Client: The target is a bacterial FlgD/Vpr Ig-like domain-containing protein, with this sequence: MEYDLSRSDVVSLTVVDLLGRQVRTLVFATQEPGRYMMVWDARDDAGQNLPSGMYLYRLRTGSSVLIKKMTLLK

My starting antibody Fv is: VH: EVKLLESGPGLVQPSQTLSLTCTVSGFSGTFHIDSWVRQPPGKGLEWIAAIVEEVTFGYNSALKSRLSINRDTSKSQVFLKMNSLQTEDTAIYFCTRVDIYSIREYWGPGTMVTVSS VL: DIQMTQSPPSLSASLGDKVTITCQASQDVSIFLAWYQQKPGKAPRQLIRYTSTLALGTPSRFSGSGSGRDFSFSISNVASEDIASYYCLQLSGNGTFGAGTKLEIK

This is the structural model for those sequences.
């Protein structure tokens, strides 16, 4: 997941499965302006590997929200 | 108390377009998945479509060319549009919502749509 | 889309029996399988998610197992309140329900 910040913002980047469980928080922090790249290691918040399937990235910056679908293949 | 309520035309003619609305009240969550599911009389459940935020998650492949799912900016209403109705589209239509943070699933009572000449 | 083959289409059981329903997916759906109960005239209710995890409020006499393509759902100690239709749903991609199983008490 790649994103740009034009100003300082509180950024929340999470991964959700299709049954509606939030499985990972990748970012929850105030970030300075810049370009960011986040790579999900296919692990949940407990460090356990997640199964193959479809997942959603949810990026929240200020009042903006971006959703991106991804398929995890193993 | 979270409530979902489907509303629609009841009776429509073949070749017309179906417009359904799911109205959600009492929901305080900020992250949720909304879906539509239908059930022809005396038959099983059929998944139709789902939406997350303003992004369509997916459509049932057999129906995809005729479907559109949207929701309003307040996220209190979810819409389903289905073009080119046929008698086979006669069913009870349900909306559902999954709250990501509480992992609770809510269903409406369903609304009957009859496609007949 | 992934097809779900659910068996049997109907069951008749006595109170206290154990019953088992199966679903087979046309391709690997990993653990992304849920089980739903629908009583006559009502909306469906999720009983089990992630193959074997009980949803909130699901009695412990309900259970699920399996993985990949082959899944089972069981009710131990069947009660009169279990008269319903039961459906599997896969959500590893676009959703697919099984055809359902109608449970009756004899």
């Amino acid at each position: 997941m790649e994103y740009d910040l034009s100003r300082s913002d509180v950024v929340s980047l999470t991964v959700v499965d299709l049954l509606g469980r939030q499985v990972r928080t990748l970012v929850f922090a105030t970030q300075e302006p810049g370009r960011y790249m986040m790579v999900w290691d296919a692990r949940d918040d407990a460090g356990q590997n997640l199964p193959s399937g479809m997942y959603l990235y949810r990026l929240r910056t200020g009042s903006s929200v971006l959703i991106k679908k991804m398929t995890l293949l193993k | 108390e979270v409530k979902l309520l489907e509303s629609g035309p009841g009776l429509v003619q073949p070749s017309q377009t179906l417009s359904l609305t799911c109205t959600v009240s009492g929901f305080s969550g900020t992250f949720h998945i909304d879906s539509w599911v239908r059930q022809p009389p005396g038959k099983g459940l059929e998944w139709i479509a789902a939406i997350v935020e303003e992004v369509t998650f997916g459509y049932n492949s057999a129906l995809k060319s005729r479907l559109s799912i949207n929701r309003d900016t307040s996220k209190s209403q979810v819409f389903l549009k289905m073009n080119s109705l046929q008698t086979e589209d006669t069913a009870i239509y349900f909306c559902t919502r999954v709250d990501i943070y509480s992992i609770r699933e809510y269903w409406g009572p369903g609304t009957m749509v009859t496609v007949s000449s | 889309d992934i097809q779900m083959t659910q068996s049997p289409p109907s069951l008749s059981a006595s109170l206290g029996d154990k019953v088992t329903i199966t679903c087979q997916a046309s391709q690997d759906v990993s653990i992304f399988l849920a089980w739903y109960q629908q009583k006559p005239g009502k909306a469906p209710r999720q009983l089990i998610r992630y193959t074997s995890t009980l949803a909130l409020g699901t009695p412990s006499r309900f259970s699920g197992s399996g993985s990949g393509r082959d899944f089972s759902f069981s009710i131990s100690n069947v009660a009169s309140e279990d008269i319903a239709s039961y459906y599997c749903l896969q959500l590893s991609g676009n959703g697919t329900f099984g055809a359902g199983t109608k449970l009756e008490i004899k």

Where does it sit?

Consultant: The structures and changes in binding are all predictions, and they may be mistaken. Numbering runs sequentially along each chain. Residues marked heavy or light are the antibody's, and all others are the target's.

The heavy chain covers a strand surface containing V16, L56, R58 and I67. Heavy F31 rests on V16, R58 and I67, heavy E53 forms a salt bridge with R58, and heavy F57 lies against L18, M54 and L56. The light chain meets the neighboring loops, with light F32 against D17, P51 and Y55, and light Y50 hydrogen-bonding to D17.

Client: What happens with heavy T30Y + heavy V55N + light I31E?

Consultant: Predicted affinity falls. Originally, heavy T30 makes a backbone hydrogen bond to R58, heavy V55 touches I67, and light I31 grazes P51. The mutant has no reliable pose. Polar asparagine may suit I67 poorly, but the mutations cannot be separated.

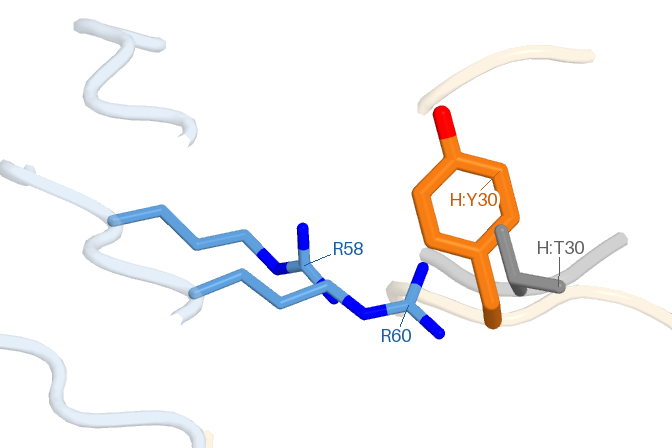
Heavy T30Y near target R58 and R60, with the old side chain gray, the new one orange and target residues blue. Each close-up shows one of several predicted models, with close polar atoms joined by dashes; some don't hold up in repeat predictions, and the text doesn't count them.

Client: And heavy F31Q + heavy V52S?

Consultant: The calculation disfavors it. Both replace nonpolar side chains with polar ones, at heavy F31 over V16 and I67 and at heavy V52 over L56 and I67. Lost hydrophobic packing is plausible, though the mutant's placement is too uncertain to show it.

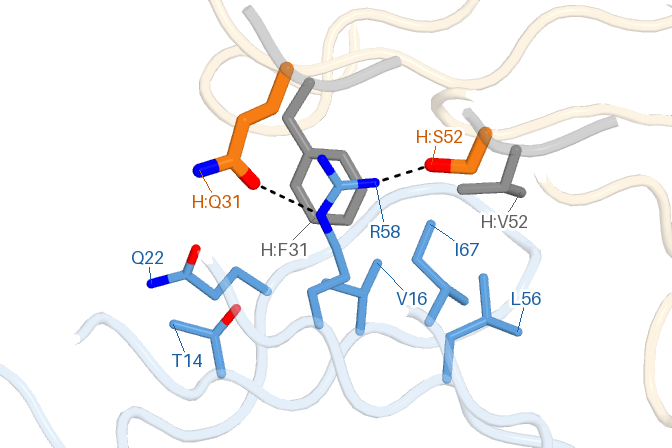
Heavy F31Q + heavy V52S with target V16, L56, R58 and I67.

Client: How about heavy G29P + heavy F31W?

Consultant: Predicted affinity is about the same. Tryptophan covers the same residues as phenylalanine, and heavy position 29 stays off the target. Heavy I33 picks up L18, while heavy T30 and heavy Y101 lose their hydrogen bonds to R58. Gains and losses may cancel, and the starting design remains the current lead.

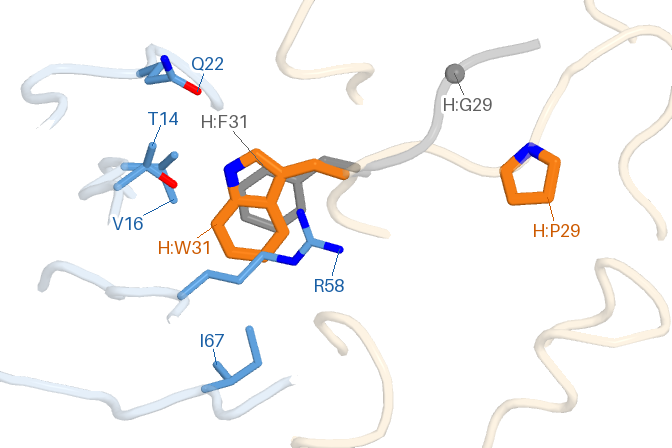
Heavy G29P + heavy F31W with target T14, V16, R58 and I67.

Client: What does heavy V52T + heavy D99I do?

Consultant: Predicted affinity rises, making this the current lead. Threonine, branched like valine, keeps I67 but releases L56. Heavy position 99 only brushes G20 either way, yet nearby heavy Y101 trades its hydrogen bond to R58 for a backbone-to-backbone one with G20, and heavy I103 also reaches G20. Removing the charge may help CDR-H3 settle against this loop, although neither mutation is tested alone.

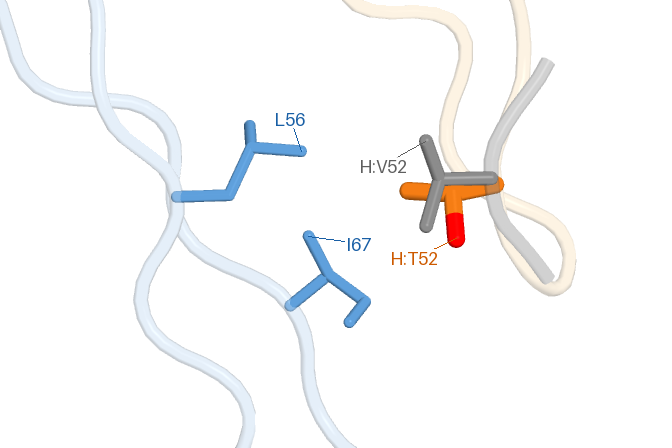
Heavy V52T with target L56 and I67.

Client: What about heavy F31W + heavy I103R + light I31N?

Consultant: This is favored by the calculation and becomes the current lead. The larger ring of heavy W31 now spans T14, V16 and R58, leaving I67. Heavy R103 lies against G20 and R21 as isoleucine did, and light N31 stays peripheral, while its neighbor light S30 gains a hydrogen bond to the S52 backbone. The credit belongs to the set, especially as tryptophan brought no net gain in its earlier pairing.

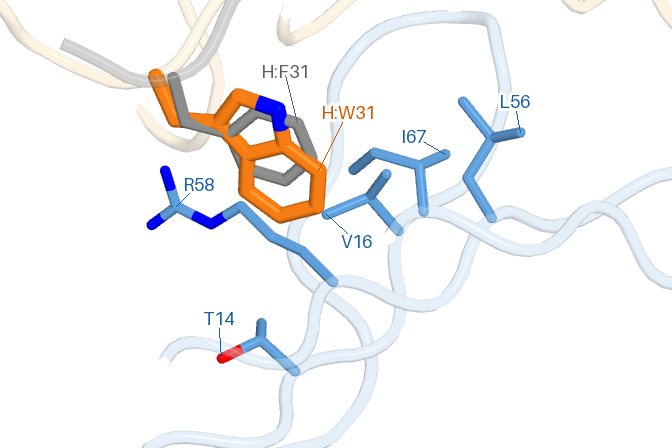
Heavy F31W with target T14, V16, L56, R58 and I67.

Client: What is the effect of light F32L?

Consultant: Predicted affinity is much lower. The phenylalanine in CDR-L1 lies against D17, P51 and Y55, and with leucine no dependable pose emerges. Since leucine is also hydrophobic, the ring's size and flatness probably matter.

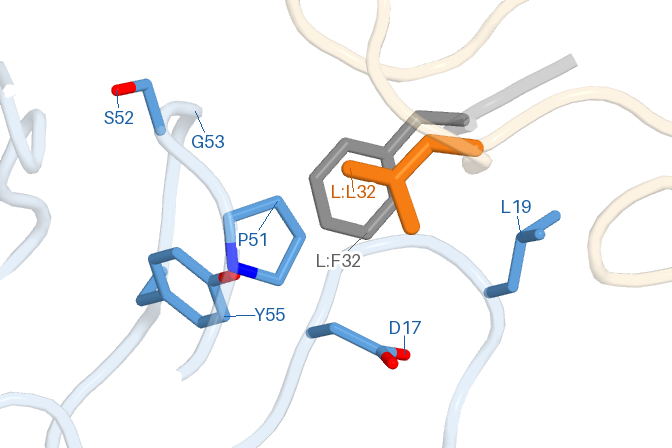
Light F32L with target D17, L19, P51 and Y55.

Client: And heavy W31I?

Consultant: Predicted affinity falls sharply, and the complex cannot be placed with confidence. A compact, branched isoleucine presumably cannot replace the broad indole across T14, V16 and R58. This single mutation shows that the current lead depends on heavy position 31.

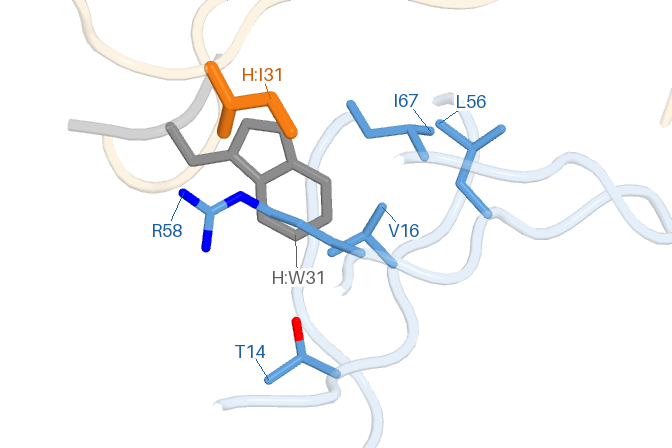
Heavy W31I with target T14, V16 and R58.

Client: How does heavy W31F + heavy T52I + heavy E53D fare?

Consultant: It is strongly disfavored by the calculation. Heavy F31 swaps T14 for I67, and heavy I52 adds L56. Heavy E53 has salt bridges to R58 and R60 in the current lead, whereas aspartate loses both and merely skims I67. The charge is the same, so the shorter reach is a likely contributor.

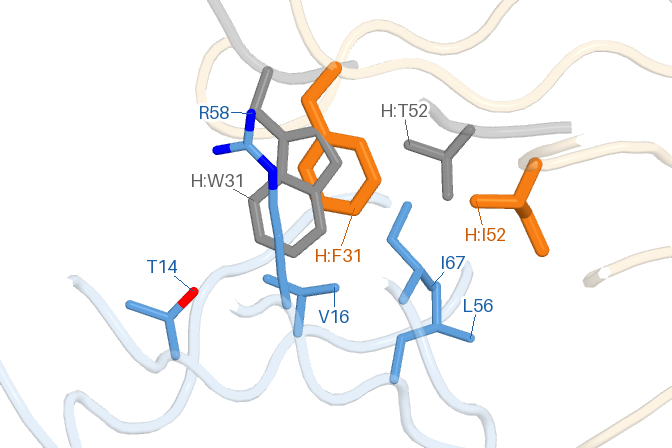
Heavy W31F + heavy T52I with target T14, V16, L56, R58 and I67.

Client: What about heavy T52S + light Y50R + light S92Y?

Consultant: Predicted affinity is far lower, with no trustworthy pose to inspect. Light Y50 normally rests on L19 and hydrogen-bonds to D17 and the R21 backbone, a combination arginine may not reproduce. Serine also removes a methyl group beside I67, and tyrosine adds bulk where light S92 pairs with the M54 backbone. Any of these could contribute.

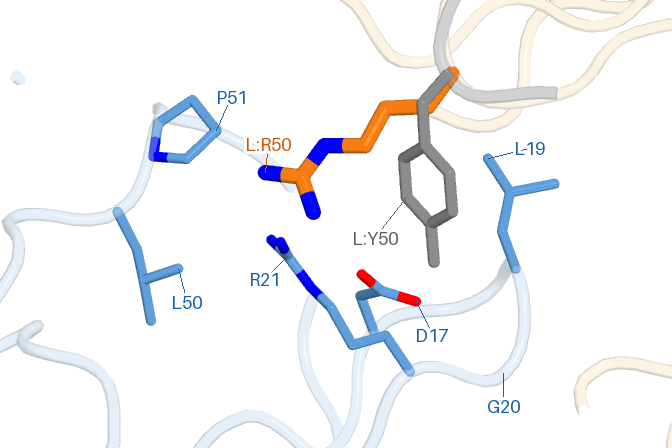
Light Y50R laid onto the earlier design's pose, with target D17, L19 and R21.

Client: What happens with heavy E54G?

Consultant: Predicted affinity is higher, and this is now the current lead. Neither residue makes a steady contact with the target, so contacts do not explain it. Glycine might ease the CDR-H2 turn, but that is conjecture.

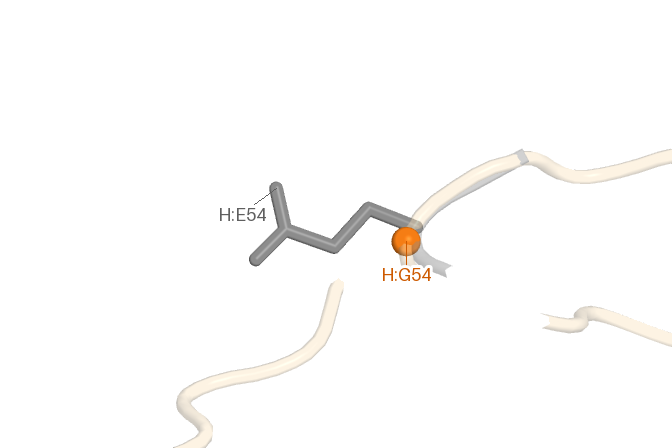
Heavy E54G, with no target residue close enough to draw.

Client: And heavy W31F + heavy V55E + light G95R?

Consultant: The calculation strongly disfavors it. Heavy F31 gives up T14 for I67, and heavy E55 loses valine's contact with I67, a poor partner for a charge. Light R95 gains a hydrogen bond to the L18 backbone, but light S30 loses its bond to S52. The new bond apparently does not offset the losses.

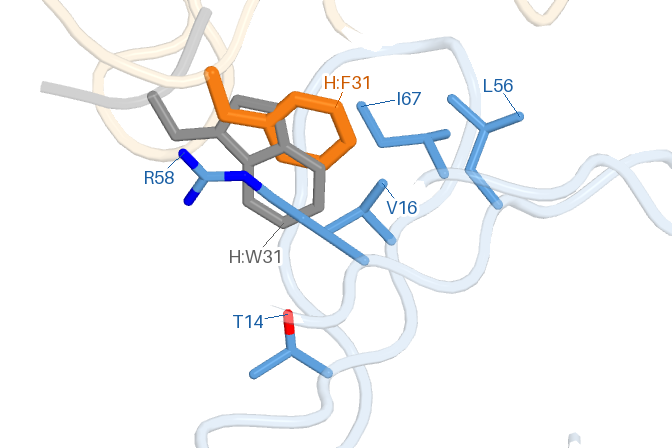
Heavy W31F with target T14, V16, R58 and I67.

Client: What does light S92T do?

Consultant: Predicted affinity falls. The backbone hydrogen bond to M54 survives, but heavy F57 loses its backbone bond to K69, and heavy W31 picks up I67. The extra methyl group may nudge the whole antibody slightly out of position.

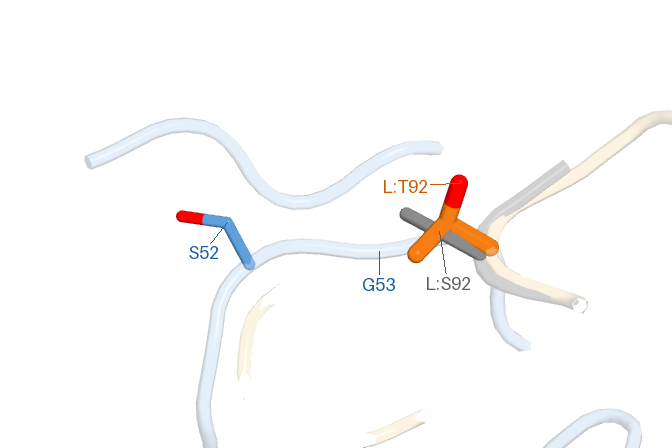
Light S92T with target S52 and G53.

Client: How about heavy V55A + light S30H + light G93S?

Consultant: Predicted affinity is much lower. Histidine keeps P51 but loses serine's hydrogen bond to the S52 backbone. Heavy A55 still touches I67, and light S93 presses on M54, which glycine only grazed. Heavy W31 also slips off T14 and heavy E53 off V65, suggesting a wider shift that no single mutation can be blamed for.

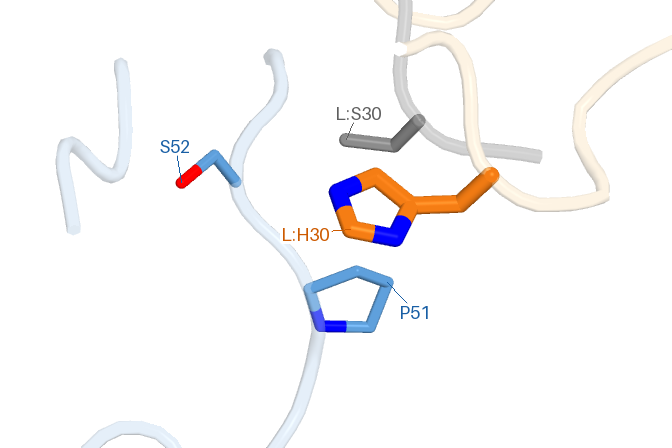
Light S30H with target P51 and S52.

Client: What about heavy W31Q + light Y50A?

Consultant: This is heavily disfavored by the calculation, and its pose is unresolved. One aromatic ring is removed from T14, V16 and R58, and another from D17 and L19. Glutamine offers little nonpolar surface and alanine has no hydroxyl for hydrogen bonding, so both chains probably lose support.

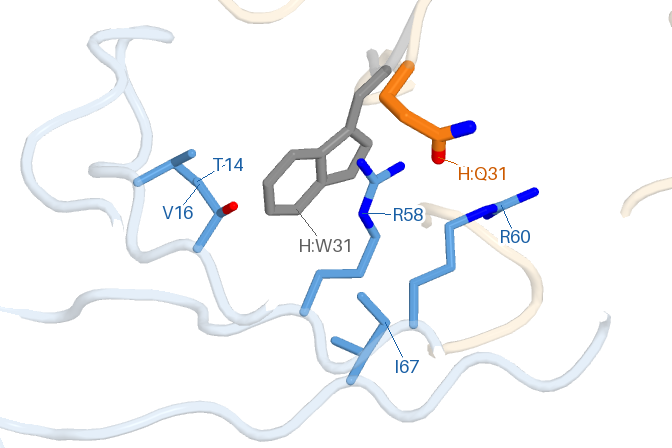
Heavy W31Q laid onto the earlier design's pose, with target T14, V16 and R58.

Client: And light F32S?

Consultant: Predicted affinity falls steeply. In the current lead, phenylalanine fills the space among D17, L19, P51, G53 and Y55, while serine hardly reaches even L19. Heavy W31 and heavy E53 also shed some packing. Together with the leucine mutant, this suggests that the ring helps position both chains.

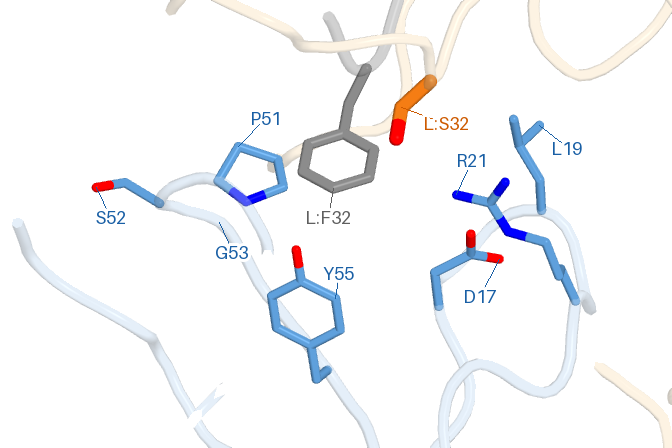
Light F32S with target D17, L19, P51, G53 and Y55.

Client: How does heavy W31F + heavy F57Y come out?

Consultant: Predicted affinity is far lower. Heavy Y57 retains L18, L56 and the backbone bond to K69, while heavy F31 again exchanges T14 for I67. Heavy I33 leaves L56, and heavy Y101 loses its bond to G20, though heavy T30 regains one to R58. Either the smaller ring or the added hydroxyl could be responsible.

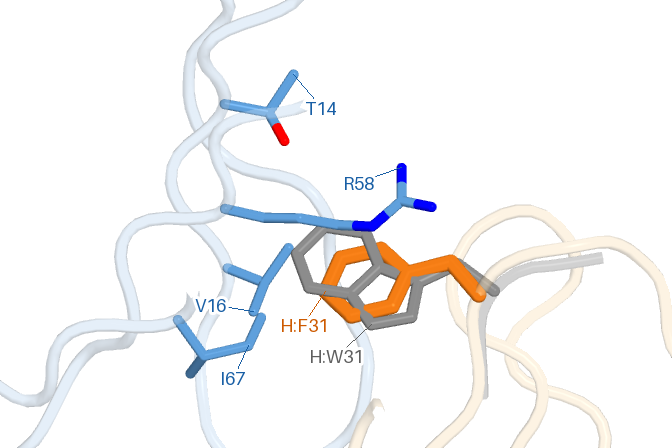
Heavy W31F with target T14, V16, R58 and I67.

Client: What happens with heavy T52V + heavy E53G + heavy R103G?

Consultant: The calculation disfavors it by a wide margin. Heavy V52 touches L56 instead of I67. Glycine at heavy 53 forfeits the R58 salt bridge and the packing along V65 and I67, and glycine at heavy 103 leaves R21 and only skims G20. Losing these long side chains probably matters, and the glycines may also loosen their loops.

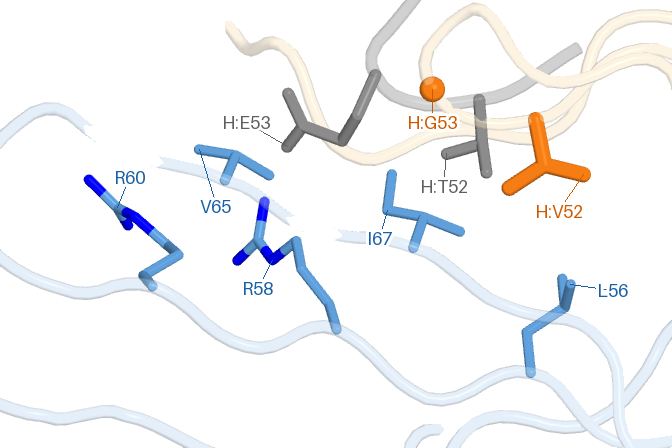
Heavy T52V + heavy E53G with target L56, R58, V65 and I67.

Client: What about heavy W31F + light F32I?

Consultant: Predicted affinity falls a long way. Light I32 keeps D17 and L19 but misses P51, G53 and Y55, consistent with that space needing a ring. Heavy F31 trades T14 for I67, and heavy E53 loses its salt bridge to R58.

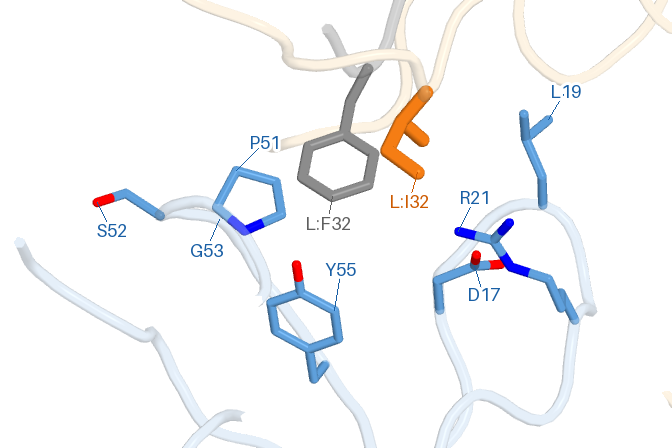
Light F32I with target D17, L19, P51, G53 and Y55.

Client: Which design is best overall?

Consultant: The current lead, carrying heavy F31W + heavy V52T + heavy E54G + heavy D99I + heavy I103R + light I31N. Its predicted affinity is much higher than the starting design's, and its modelled interface is moderately confident. Its sequence is: VH: EVKLLESGPGLVQPSQTLSLTCTVSGFSGTWHIDSWVRQPPGKGLEWIAAITEGVTFGYNSALKSRLSINRDTSKSQVFLKMNSLQTEDTAIYFCTRVIIYSRREYWGPGTMVTVSS VL: DIQMTQSPPSLSASLGDKVTITCQASQDVSNFLAWYQQKPGKAPRQLIRYTSTLALGTPSRFSGSGSGRDFSFSISNVASEDIASYYCLQLSGNGTFGAGTKLEIK

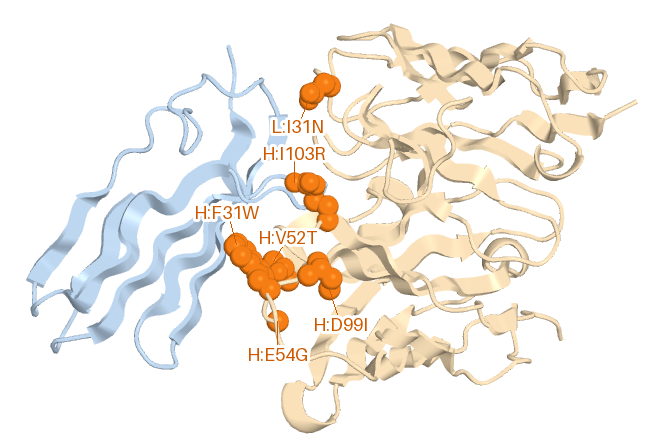
The whole final complex, with the target pale blue, the antibody pale orange and side chains that differ from the start as orange spheres.

Client: So what does this target want from a binder?

Consultant: The predictions favor a large aromatic side chain on each chain: tryptophan at heavy 31 across T14, V16 and R58, and phenylalanine at light 32 between L19, P51 and Y55. These have the clearest support, because single substitutions at each sharply lower predicted affinity.

Evidence from combined mutations also points to a long acidic side chain at heavy 53 to reach R58, tyrosine at light 50 for D17 and L19, and small branched residues at heavy 52 and 55 over I67. The best model keeps heavy F57 on L18 and L56, CDR-H3 against G20 and R21, and light S30 bonded to the S52 backbone. Serine is favored over threonine at light 92, and glycine over glutamate at heavy 54, away from the target.

The calculations argue against replacing the key rings with aliphatic or polar side chains, shortening heavy E53, or adding bulk at light 92, and more tentatively against a polar or charged residue at heavy 55.